Editing a nanobody against Kordia immunity protein 35

The target is immunity protein 35 from Kordia, possibly just one domain of it: MLTDKEMLEIAKKYLKKMEEEKAQELGQETFNELMIHKTVEKPLGNVYYFCIKLFYETLDHKYRINATPFLVEKERRRVLHFGTHYDSDQQYEDYKNGDYVTSLHSFWYLDEDRYSHK

The starting nanobody is: EVQLVESGGGLVQPGGSLRLSCAASGVTSSINGMGWFRQAPGKGREFVATHSRSDYEERTNYADSVKGRFTISRDNAGNSVYLQMNSLRAEDTAVYYCLFVDLDGSRGGRFYDYWGQGTQVTVSS

Folding the sequences together gives this model.
């Protein structure tokens, strides 16, 4: 079982992974720094909410992104990144109950740096 | 739904002071940002000062043009935000808008913005 500290460190590594991927997608050397601004403890692990740090600092729309939250599970070193189509609390409950539909990029495995649908 | 009521604008001489107030109602989350933007005639809306709060920290930030002259604050409940404006200059003349951003993010990670109606600040001899 991962501690809150261990889950947070995974979450921070995932933020850095996303910054790198976004920079590459945009054809840029860097992307804006991300930060975690909200954490929700759940039975399966912690759900992390994030934004661009400069958006948090300035509330300026030019730093706004469509950032869905992600789960770091207590029992696995992986991230489940929720989708945009409906409420994230309901997506968590669907996942817990075995009803969540995943995509090829839903899970990120920290140790392999690999995306997977399972 | 969040609603914002602004007050405190007016006409003031260069070097003078004003205090703007913005009261938010209908606030449902303690994770939010509030602040002030301004728009001079013929220009875009620009950042002035913000106060954001989250599970991890509270943060204030200022535009370079107002640092040391303006101070943002919030009441203890966090539903009102104030802008103390000192050493006012002609270039501070603008309509000042209060902004509230719900930073909760529960609905698909979306942040919801609410704007006040604006209050005129005029700095003139």
């Amino acid at each position: 079982m991962l501690t809150d500290k261990e889950m947070l460190e995974i979450a921070k590594k995932y933020l850095k992974k996303m910054e790198e991927e976004k920079a590459q997608e945009l054809g840029q050397e860097t992307f804006n720094e991300l930060m975690i601004h909200k954490t929700v403890e759940k039975p399966l692990g912690n759900v992390y909410y994030f934004c661009i740090k400069l958006f948090y600092e300035t509330l300026d729309h030019k730093y706004r992104i469509n950032a869905t939250p992600f789960l770091v599970e207590k029992e696995r070193r992986r991230v489940l990144h929720f989708g945009t189509h409906y409420d994230s609390d309901q997506q968590y409950e669907d996942y817990k109950n075995g009803d969540y539909v995943t995509s090829l990029h839903s899970f990120w495995y920290l140790d392999e740096d690999r995306y997977s649908h399972k | 739904e969040v609603q914002l009521v602004e007050s405190g604008g007016g006409l003031v001489q260069p070097g003078g002071s004003l205090r703007l107030s913005c009261a938010a109602s209908g606030v449902t989350s303690s994770i939010n940002g509030m602040g002030w933007f301004r728009q001079a005639p013929g220009k875009g809306r620009e950042f002035v000062a913000t106060h954001s709060r989250s599970d991890y920290e509270e943060r204030t930030n200022y535009a370079d043009s107002v640092k040391g002259r303006f101070t943002i604050s919030r009441d203890n409940a966090g539903n009102s935000v104030y802008l103390q404006m000192n050493s006012l200059r002609a270039e501070d003349t603008a309509v000042y808008y209060c902004l509230f951003v719900d930073l909760d993010g529960s609905r698909g990670g979306r942040f919801y913005d609410y704007w006040g109606q604006g209050t005129q600040v005029t700095v003139s001899s």

The site spans target strand residues M35 to T39 and Y48 to C51, a helical patch around F55 and Y56, and loops carrying R64 and D87. The nanobody meets it mainly through CDR2 and CDR3. Numbering is sequential along each chain, rather than by an antibody scheme. All structures here are modeled, so every effect on binding is a prediction, not a measurement. Each candidate is made from the baseline, the best design so far, and compared with it.

1. S54N in CDR2 with G108P in CDR3 reduces predicted binding. Binder S54 packs against target H37 and Y56 and hydrogen-bonds to the latter, while binder G108 only skims the target. The candidate has no reliable pose, so neither the larger amide nor the rigid proline can be singled out.

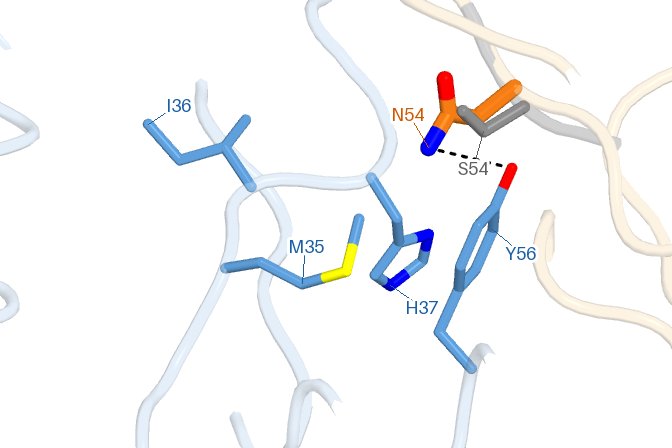
S54N near target M35, I36, H37 and Y56, with the old side chain gray, the new one orange and target residues blue. Dashes in these pictures mark polar contacts in a single prediction; the text counts only contacts that most of the models share.

2. With Y56S in CDR2 and V101A in CDR3, predicted binding is greatly reduced. Binder Y56 rests on target I36, H37 and T39 and hydrogen-bonds to T39, and binder V101 covers target F55 and L59. Shrinking both plausibly removes too much packing, but no dependable pose emerges to check this.

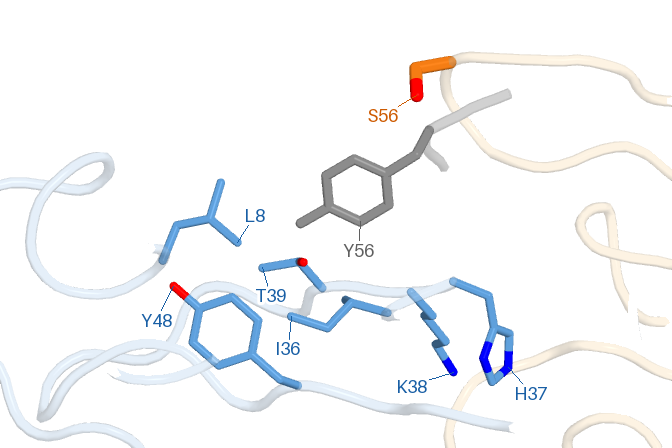
Y56S laid onto the earlier design's pose, near target I36, H37, K38 and T39.

3. E58Y in CDR2 sharply reduces predicted binding and leaves the pose uncertain. Binder E58 hardly reaches target Y56, so its contacts do not explain the result.

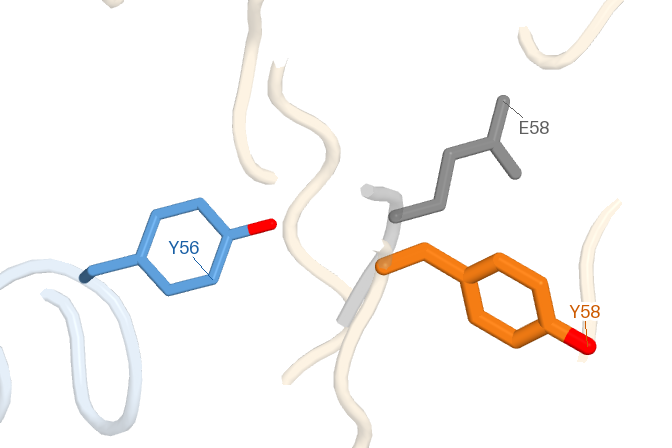
E58Y beside target Y56.

4. D113E in CDR3 improves predicted binding. Like aspartate, glutamate hydrogen-bonds to target H61 and forms a salt bridge with target R64. Binder L103 also gains packing on target F55, and binder S106 on target Y49. The longer acid may let the loop settle better while keeping its charge pair. This becomes the baseline.

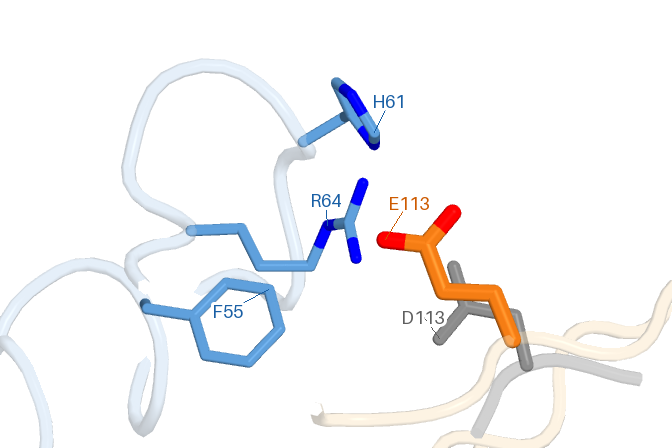
D113E with target F55, H61 and R64.

5. Combining Y56D and G108N reduces predicted binding. Aspartate keeps none of the tyrosine's contacts with the target's I36 to T39 strand, and binder S54 stops packing on target H37. Binder N108, like glycine, only grazes the surface. New packing on target T58 and H61 apparently cannot offset the looser CDR2.

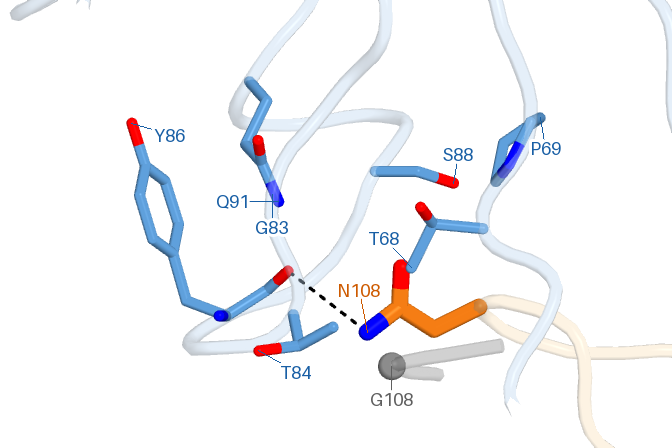
G108N near target T68, P69, T84, Y86 and S88.

6. Predicted binding is reduced by R59S in CDR2 with F111I in CDR3. Serine gives up the arginine's salt bridge to target E57, although it also removes a positive charge near target K53. Isoleucine still touches target F55 and R64 but misses H37, C51 and A67, which the ring reaches. Either loss could be responsible.

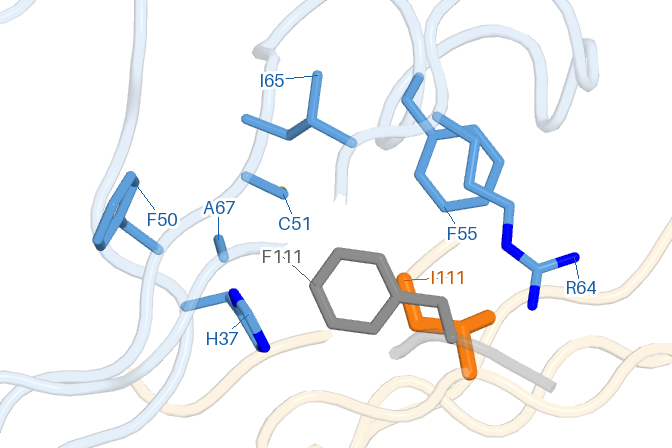
F111I among target H37, C51, F55, R64 and A67.

7. Y56F alone greatly reduces predicted binding. The binder's tyrosine packs on target I36, H37 and K38 and hydrogen-bonds to T39, whereas the phenylalanine version cannot be placed with confidence. Only the hydroxyl differs, which suggests that this spot needs a polar tip held out on a long ring.

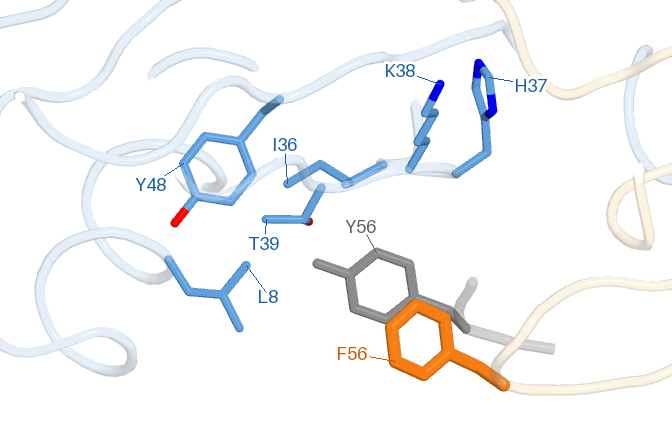
Y56F near target I36, H37, K38 and T39.

8. T28I in CDR1 with the reversion E113D reduces predicted binding. Neither residue at binder position 28 makes lasting target contact. Aspartate keeps the salt bridge to target R64 but here lacks the hydrogen bond to target H61, and binder S106 no longer packs on target Y49. This agrees with candidate 4, though T28I may contribute.

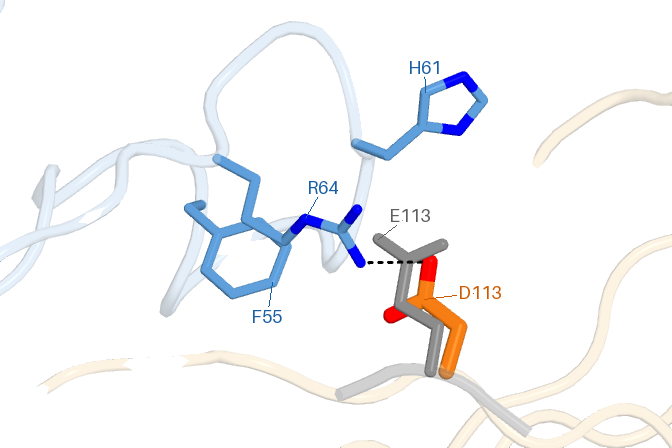
E113D with target F55, H61 and R64.

9. S52M in CDR2 with D104N in CDR3 brings a large reduction in predicted binding. Binder S52 hydrogen-bonds closely with target Y56, and binder D104 pairs with target K38. Methionine may crowd the first site, and neutral asparagine cannot form a salt bridge. With no trustworthy pose, both remain suspects.

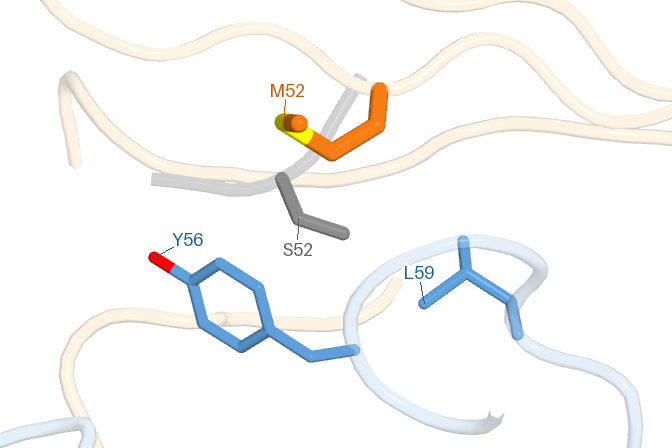
S52M near target Y56 and L59.

10. E57L in CDR2 with S106N in CDR3 reduces predicted binding. Leucine preserves the glutamate's contacts with target Y56, but binder R59 stops packing on target E57. Asparagine keeps the backbone link to target S88 and trades packing on target Y49 for hydrogen bonds to Y49, D87 and the D89 backbone. Exposed hydrogen bonds compete with water, so they may add little, but the contacts give no clear cause.

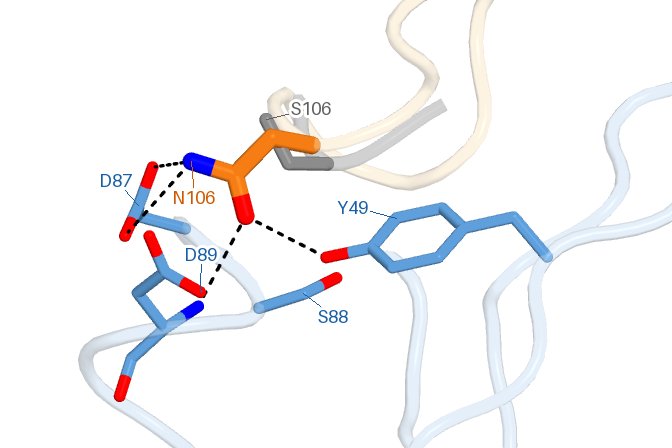
S106N with target Y49, D87, S88 and D89.

11. Predicted binding is improved by S54G and E57D, both in CDR2. Glycine sheds the serine's contacts with target H37 and keeps only a backbone hydrogen bond to target Y56. Aspartate replaces the glutamate's packing on that tyrosine with a side-chain hydrogen bond. The new bond or an easier turn at glycine could explain the gain, and both edits enter the baseline.

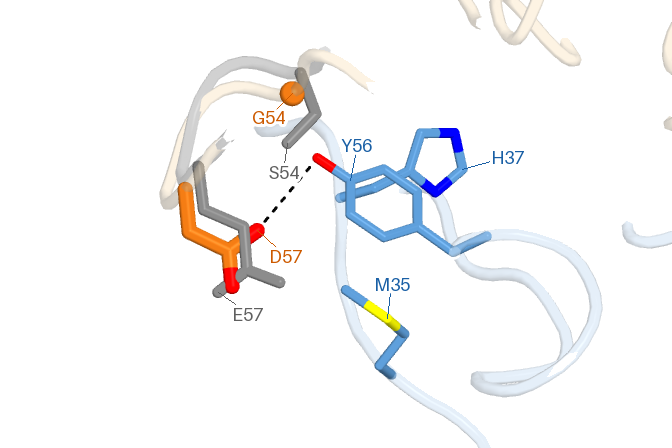
S54G and E57D near target M35, H37 and Y56.

12. D55E in CDR2 with D104S in CDR3 greatly reduces predicted binding. Binder D55 hydrogen-bonds to the backbone of target H37 and T39 and packs on K38, but glutamate loses this hold. Serine drops the salt bridge to target K38, and the whole pose shifts. Both edits loosen the same strand, so their effects cannot be separated.

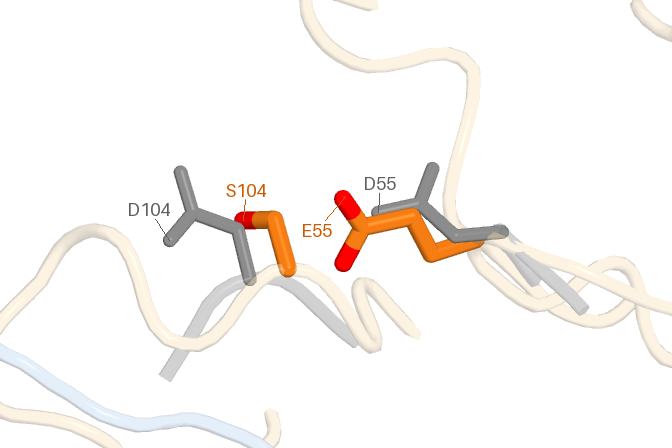
D55E and D104S, with the old binder laid onto the new pose and no target residue close enough to draw.

13. D55S with G108D improves predicted binding. Serine retains the aspartate's contacts with target H37, K38 and T39, suggesting that a short polar side chain matters more here than charge. Binder D108 only brushes target T68 and T84. The contacts do not reveal the source of the gain, and both edits join the baseline.

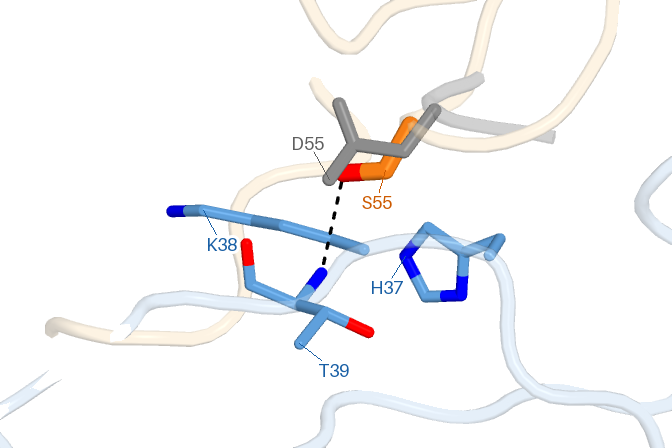
D55S against target H37, K38 and T39.

14. With S52T and S106P, predicted binding is greatly reduced. Threonine keeps the serine's contacts with target Y56 and adds packing on target L59. Proline loses the hydrogen bonds to target S88 and scarcely touches target Y49. Having no backbone NH to donate, it is the likelier cause, though it is not tested alone.

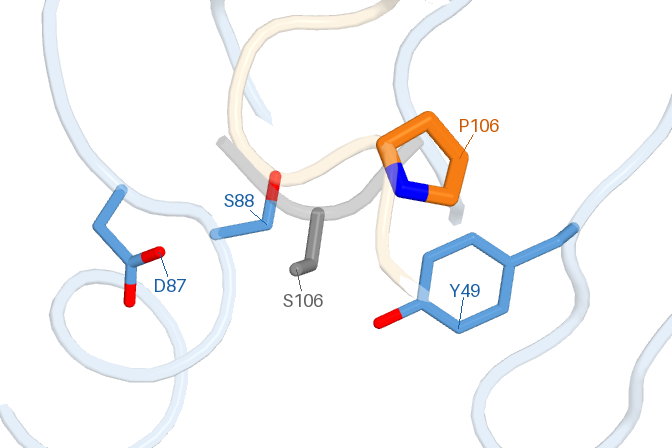
S106P near target Y49, D87 and S88.

15. F111Y reduces predicted binding. Tyrosine still packs on target H37 and F55 and gains a hydrogen bond to the target F50 backbone, but loses the phenylalanine's contacts with target C51, R64 and A67. Accommodating the hydroxyl probably moves the ring out of its best fit.

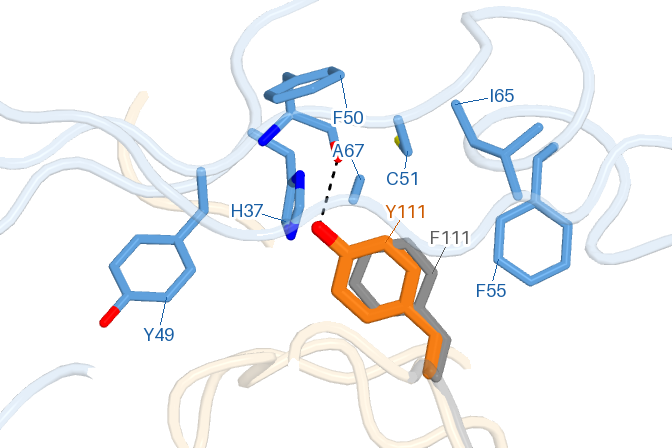
F111Y among target H37, F50, C51, F55 and A67.

16. L103F with D108P, both in CDR3, sharply reduces predicted binding. Phenylalanine keeps the leucine's contacts and adds packing on target H37 and L59. Proline packs on target T68 and T84, which aspartate only brushes, while binder S106 loses packing on target Y49. The extra contact does not explain the decline, though a crowded or stiffened loop might.

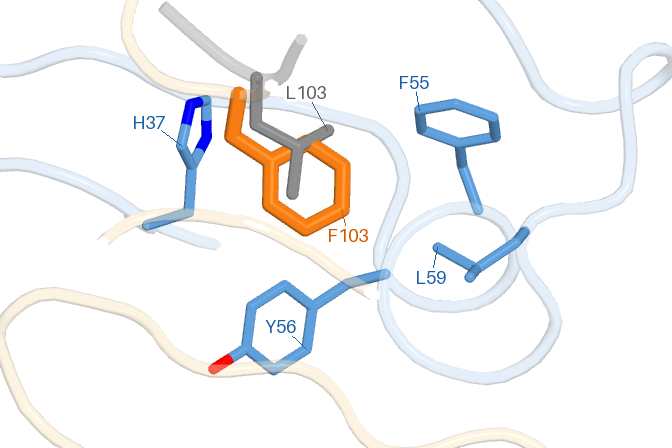
L103F with target H37, F55, Y56 and L59.

17. T50V in CDR2 leaves predicted binding essentially unchanged. Valine keeps the threonine's packing on target T58 and L59 but cannot hydrogen-bond to the target E57 backbone. Binder N61 takes up a bond to that backbone, perhaps compensating. The baseline keeps threonine.

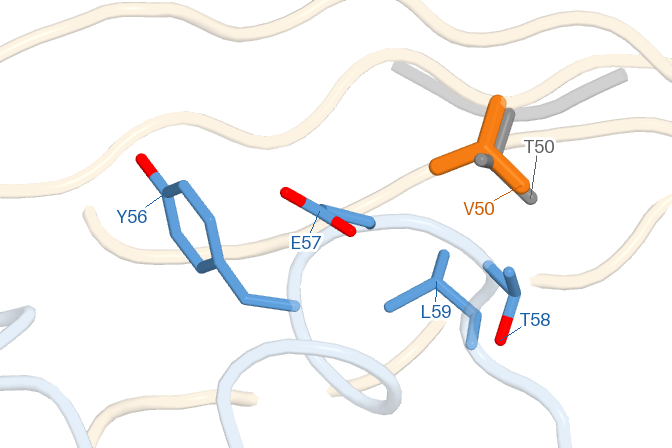
T50V near target Y56, E57, T58 and L59.

The best design overall is candidate 13, carrying S54G, D55S, E57D, G108D and D113E. Its modeled interface is confident, and its predicted binding is greatly improved over the start. Its sequence is: EVQLVESGGGLVQPGGSLRLSCAASGVTSSINGMGWFRQAPGKGREFVATHSRGSYDERTNYADSVKGRFTISRDNAGNSVYLQMNSLRAEDTAVYYCLFVDLDGSRDGRFYEYWGQGTQVTVSS

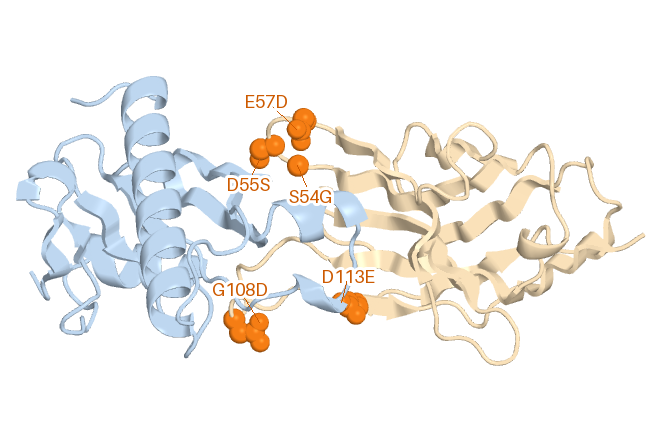
The final complex, with the target pale blue, the binder pale orange and side chains that differ from the start as orange spheres.

The predictions favor a binder that holds the target's H37 to T39 strand while covering its F55, Y56 and L59. At the strand, that means tyrosine at binder position 56 for target T39, a short polar residue at 55 and, on evidence from paired edits, aspartate at 104 for target K38. Around target Y56, the preferred binder combination is S52, G54 and D57, with R59 reaching target E57.

In CDR3, the models favor nonpolar V101 and L103 over target F55, phenylalanine at 111 beside target C51 and A67, serine at 106 for its backbone link to target S88, and glutamate at 113 for target R64. Binder position 50 accepts threonine or valine.

The clearest edits to avoid are Y56F, F111Y and E58Y, each of which reduces predicted binding by itself. Prolines at binder positions 106 and 108 also fare poorly, though only ever alongside another edit. Added contact alone is a poor guide to what the predictions favor at this site.